Substitutions in a minibinder against a PadR family regulator

The target is a PadR family transcriptional regulator from Actinomycetes.

Target sequence: MPANAPRLTPQTTQLLALLLATPTEPRYGRDLARETGLKTGTVHPILARLELAGWIDSFWEDPAEHEDQGRPRRRYYRLTDDGERAARAALADTARQSARTPATNLRTQPGYQW

Starting binder: MDAEELLEIAEEIEEKLDENDDEWEDYMDEFLAEIYSKNPKFADLLDDYEEELDDFWDDHDPLRDVVRELERELRRARRRS

Predicted structure:
């Protein structure tokens, strides 16, 4: 039942691709924003929706990790096993739809491939 | 985290914005993570407006307005308790 599947906006797709690149490594919001070029304010609601769907889990870092660094604590996010499978399937389906578009293929025109 | 603690964080973020300090990013990250972890319904409410929200964050500095609105709501909650 795909009743809880998140919408695959371009922003959500960017985040999922990044999470899938290192699926076992927990990531935090500012790091994800930096690597995608998205604003932190855009990233966090997407992460919350992915967690509500069960595609990611989250946890606060241990106090020892940030007290020595003199910074606020970070919340880390990581794909669940179900989330990894669902994200891979969803991104693969999106790629198939893009590849099936019959419109002009500008990438193969000589004038565009400098 | 209670309303007083959230209010204290929000006020600190506003002060960093006034100073134009690059370090506010760490506090904003903690703030947003806390808000959405405790109130995931905000993310659902905003789902229909994701593109508009993204444009807002890209084209404006809306942080100050959001922080101020949250401060008002938290102050109301504190007064009622």

All structures and binding effects described here are predicted by computation; none is measured.

Q: The binder's E25 touches target R30, its L32 rests on target T40 and H44, and its D44 grazes target R49 and L52. What follows from E to G at position 25, L to I at position 32 and D to G at position 44?

A: The design ranks far lower than the start, with no reliable binding geometry. Two glycines may destabilize the helices. The start remains the parent sequence, which only a higher-ranking design replaces.

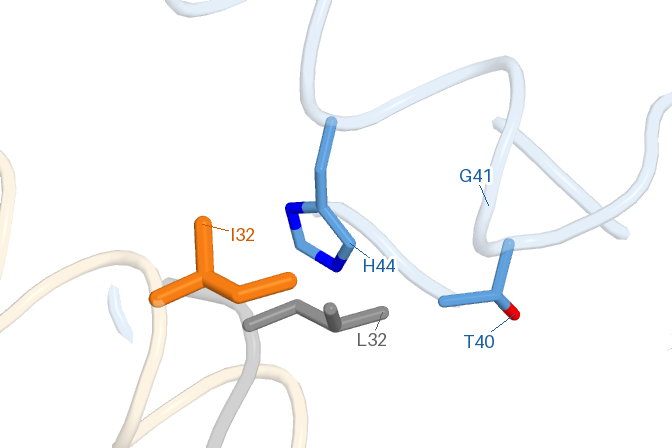
L to I at position 32, old side chain gray and new orange, with target T40, G41 and H44 in blue. The close-ups each come from a single predicted structure, whose polar contacts are dashed; the text counts only contacts that most of the models share.

Q: Binder E34 touches target W60 and forms a salt bridge with R73, while binder L46 has no steady contact. How do E to F at position 34 and L to I at position 46 fare?

A: The design scores above the parent sequence, and both substitutions carry forward. F34 lies against target W60 and R73, and I46 reaches target P45. A ring may suit tryptophan and arginine neighbors, though either substitution could supply the gain.

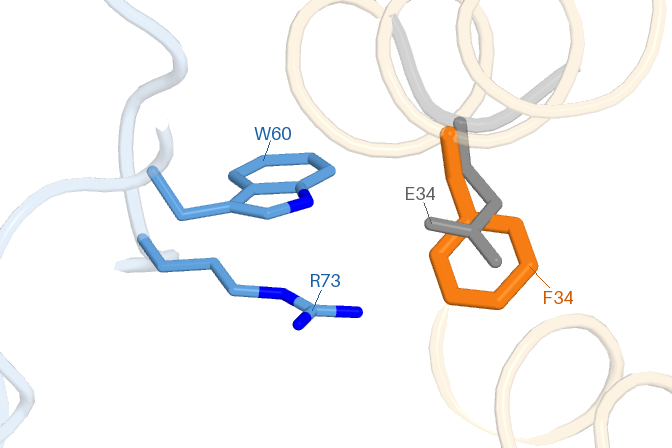
E to F at position 34, with target W60 and R73.

Q: Binder D26 pairs with target R30, L32 meets target T40 and H44, and E50 skims target Q11 and T42. What about D to P at position 26, L to E at position 32 and E to P at position 50?

A: The set is computed to be strongly unfavorable, and its placement is uncertain. Prolines probably disrupt both helices.

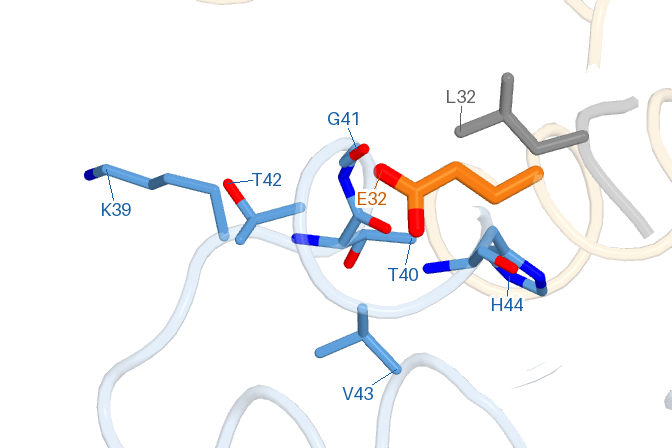
L to E at position 32, overlaid on the parent pose near target T40 and H44.

Q: Binder D26, Y27 and E30 all touch target P72, and the two acids pair with target R30 and R73, respectively. What comes of D to P at position 26, Y to N at position 27 and E to R at position 30?

A: This design scores far below the parent sequence and yields no trustworthy complex. Helix distortion and repulsion from target R73 are plausible causes.

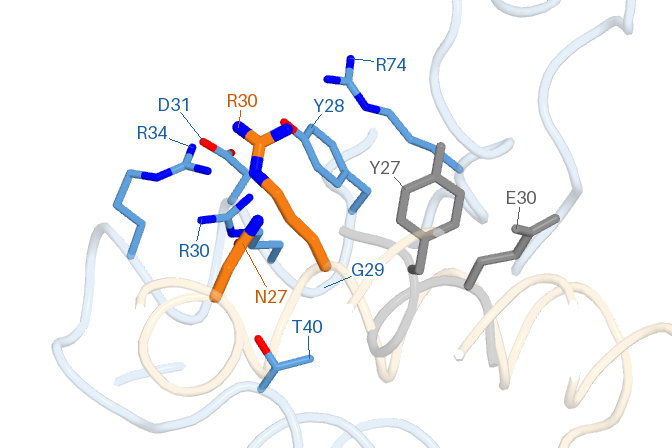
E to R at position 30 and Y to N at position 27, overlaid on the parent pose, with target Y28, R30 and R34.

Q: Binder D29 hydrogen bonds to target H44 and the R30 backbone; binder Y36 covers target H44, P45 and A48. How do D to N at position 29 and Y to H at position 36 compare?

A: They rank far lower, without a dependable pose. Although both look conservative, losing the charge or shrinking the ring may loosen the fit around target H44.

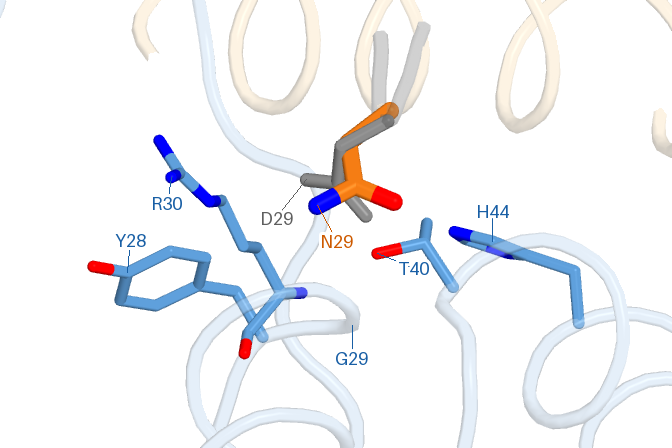
D to N at position 29, overlaid on the parent pose near target R30 and H44.

Q: Binder Y27 touches target P72, while binder D29 and L32 share target T40 and H44. What happens with Y to F at position 27, D to Y at position 29 and L to T at position 32?

A: The combination is computed to be very unfavorable and cannot be placed reliably. Tyrosine may be too bulky for the aspartate's site.

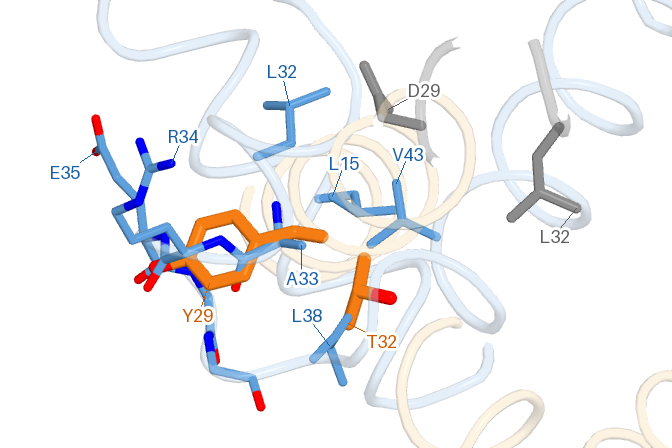
D to Y at position 29 and L to T at position 32, overlaid on the parent pose, with target R34, L38 and V43.

Q: Binder F34 contacts target W60 and R73, S37 meets target R75, and K41 brushes target L52. What results from F to R at position 34, S to T at position 37 and K to E at position 41?

A: The design ranks lower. T37 adds a hydrogen bond to target R75, but the new arginine sits near target R73, and repulsion may outweigh that gain.

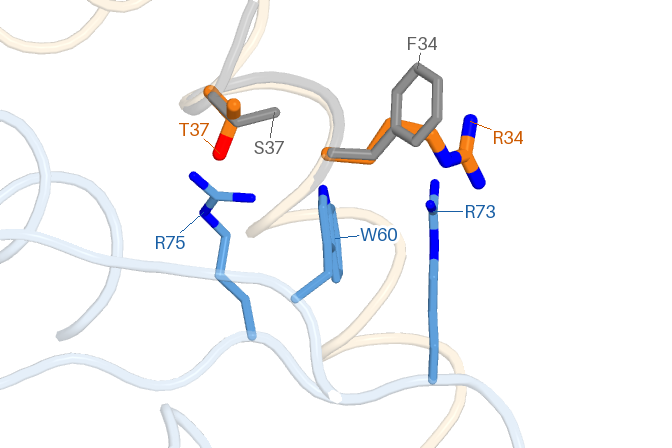
F to R at position 34 and S to T at position 37, with target W60, R73 and R75.

Q: Binder D29 bonds to target R30 and H44, E30 pairs with target R73, and I46 touches target P45. What about D to S at position 29, E to M at position 30 and I to M at position 46?

A: The result scores far below the parent sequence, and the binder shifts. S29 bonds to the target's H44 backbone, M30 touches target W60 and R75, and M46 has no steady partner. The two acids may have held their helix in register.

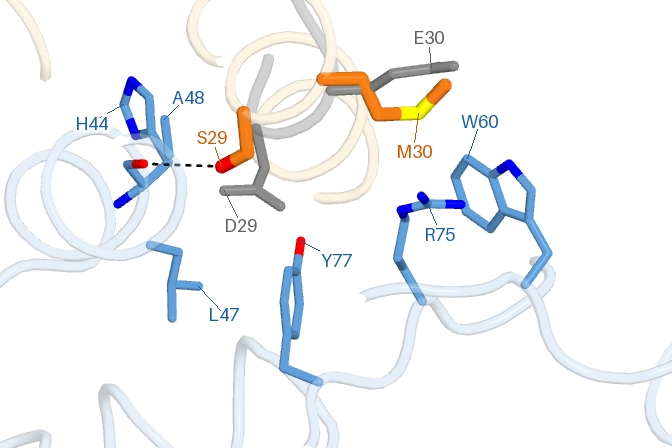
D to S at position 29 and E to M at position 30, with the old binder overlaid on the new pose near target H44, W60 and R75.

Q: Binder D26 pairs with target R30, and D29 bonds to target R30 and H44. How do D to E at position 26 and D to E at position 29 fare?

A: The pair is computed to be unfavorable. E29 keeps both hydrogen bonds, while E26 moves its salt bridge to target R74. Length appears to matter alongside charge.

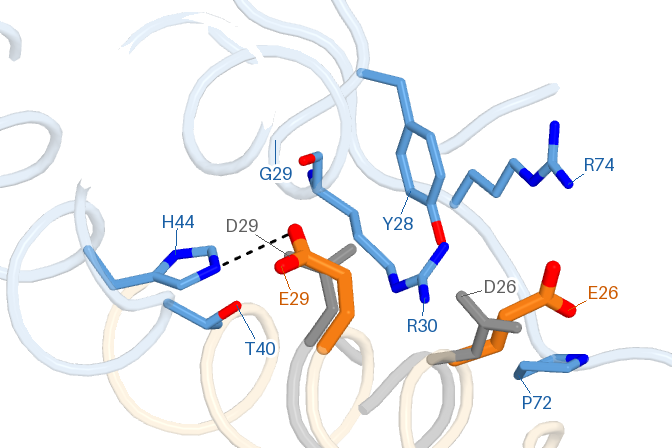
D to E at positions 26 and 29, with target R30, H44 and R74.

Q: Binder E50 grazes target Q11 and T42, and D58 pairs with target K39. What follows from E to D at position 50 and D to Y at position 58?

A: This design ranks lower. Y58 rests on target K39 without a salt bridge, and binder D47 loses its bridge to target R7. Weaker charge pairing is a likely cause.

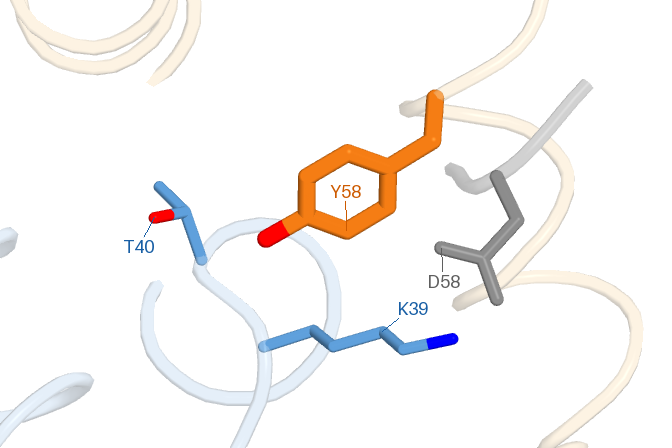
D to Y at position 58, with the old binder overlaid on the new pose near target K39 and T40.

Q: Binder E30 pairs with target R73, Y36 covers target H44, P45 and A48, and P40 touches target L52. What comes of E to R at position 30, Y to Q at position 36 and P to L at position 40?

A: They score far below the parent sequence, leaving the pose unresolved. Charge reversal and loss of the ring could each contribute.

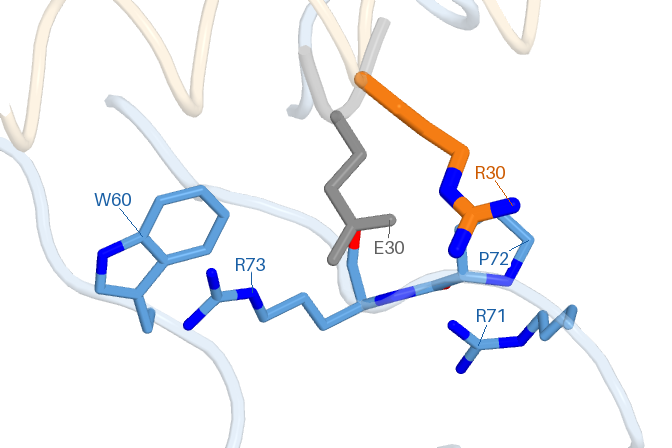
E to R at position 30, overlaid on the parent pose near target W60, P72 and R73.

Q: Binder E30 contacts target W60, P72 and R73, while E50 skims target Q11 and T42. What happens with E to Y at position 30 and E to Y at position 50?

A: The design is computed to be unfavorable. Y30 keeps target W60 and P72, and Y50 reaches target I46, but this packing apparently cannot replace the salt bridge to target R73.

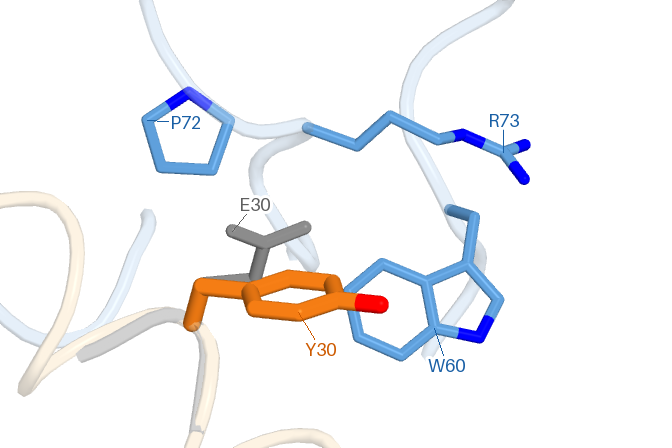
E to Y at position 30, with target W60, P72 and R73.

Q: Binder E5 and E25 form salt bridges with target R73 and R30, respectively. What about E to D at position 5 and E to R at position 25?

A: The design ranks far lower. Both bridges vanish, as do the contacts of binder W57 and D58 with target K39. Aspartate may be too short, and arginine probably repels target R30.

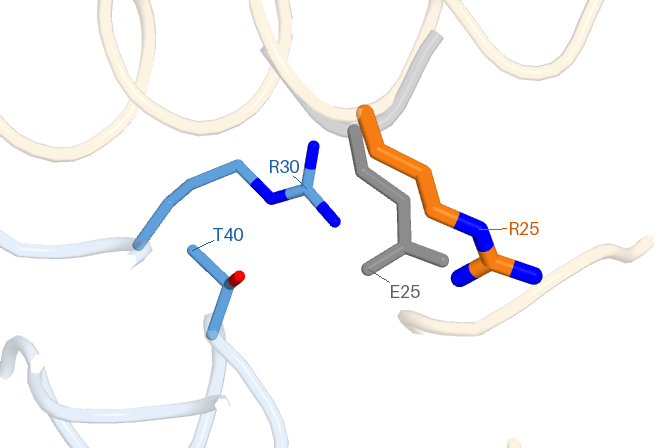
E to R at position 25, with target R30 and T40.

Q: Binder F34 lies on target W60 and R73, P40 on target L52, and I46 on target P45. How do F to R at position 34, P to L at position 40 and I to M at position 46 compare?

A: Together they score far below the parent sequence. L40 adds contacts with target A48 and E51, but M46 leaves target P45 and the arginine again approaches target R73. Those costs may dominate.

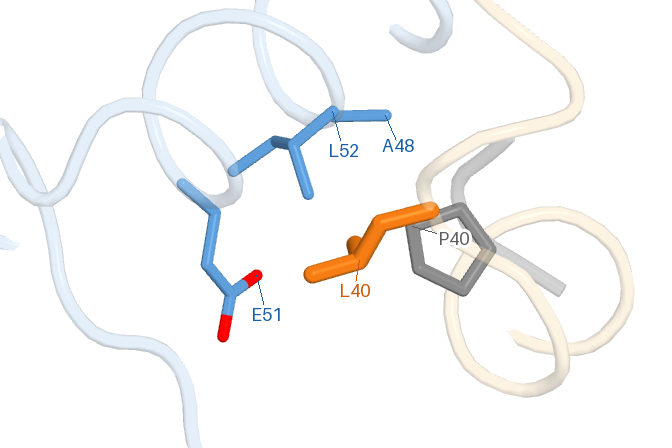
P to L at position 40, with target A48, E51 and L52.

Q: Binder Y27 touches target P72; binder F56 and P62 have no steady target contact. What results from Y to W at position 27, F to Y at position 56 and P to I at position 62?

A: This design ranks higher and becomes the parent sequence. W27 spans target R71 and P72, and binder E30 gains a hydrogen bond to the target's R73 backbone. The larger ring may help. Y56 and I62 stay off the interface but could affect the fold, so the credit is unresolved.

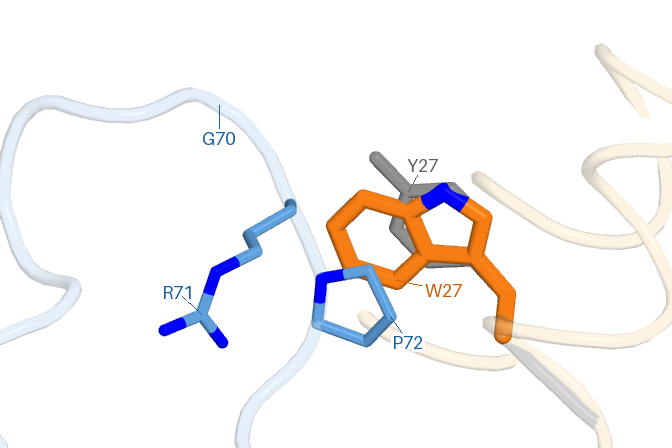
Y to W at position 27, with target G70, R71 and P72.

Q: Binder W27 spans target R71 and P72, Y36 covers target H44, P45 and A48, and D54 bonds to target T42. What follows from W to M at position 27, Y to V at position 36 and D to R at position 54?

A: The set is computed to be strongly unfavorable, with no convincing complex. Removing two rings probably sacrifices substantial packing.

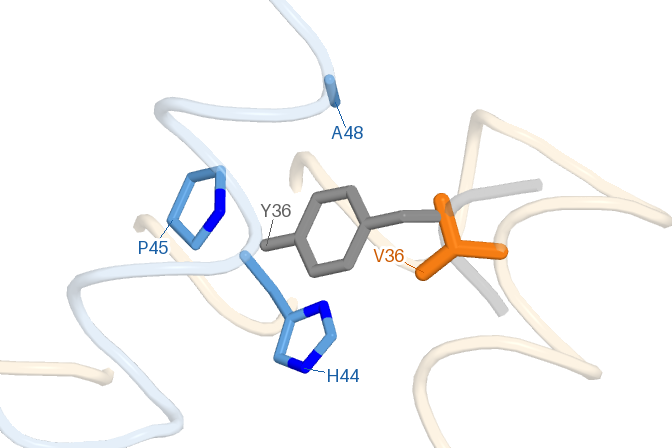
Y to V at position 36, overlaid on the parent pose near target H44, P45 and A48.

Q: Binder I46 touches target P45, E50 now pairs with target R49, and D54 bonds to target T42. How do I to M at position 46, E to A at position 50 and D to N at position 54 fare?

A: They score below the parent sequence. M46 and N54 keep their partners, but A50 loses target R49 and binder D47 loses target R7. A new bridge from binder D44 to target R49 seems insufficient compensation.

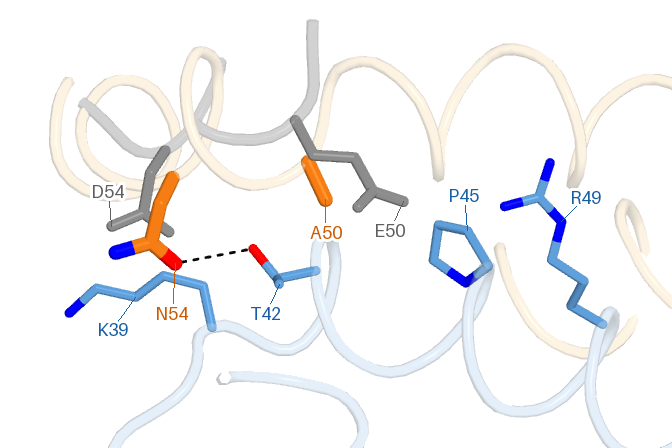
D to N at position 54 and E to A at position 50, with target T42 and R49.

The best design carries W27, F34, I46, Y56 and I62, and ranks far higher than the start: MDAEELLEIAEEIEEKLDENDDEWEDWMDEFLAFIYSKNPKFADLIDDYEEELDDYWDDHDILRDVVRELERELRRARRRS

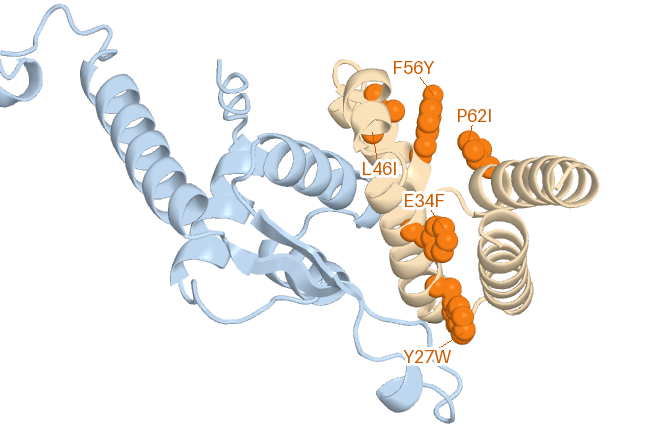
The final complex, with the target pale blue, the binder pale orange and side chains that differ from the start as orange spheres.

The predictions favor acids facing this target's basic residues: binder E25 and D26 at target R30, E5 and E30 at target R73, D47 and E50 at target R49, and D58 at target K39. Around target H44, they favor keeping the binder's short acid D29, aliphatic L32 and aromatic Y36. They also favor binder aromatics at 27 and 34, against target P72 and W60, and isoleucine at 46, against target P45.

Designs rank lower when they set arginine beside target arginines, trade salt bridges for packing, or add glycine or proline to the contacting helices. Because every design combines substitutions, each single-position preference remains an inference.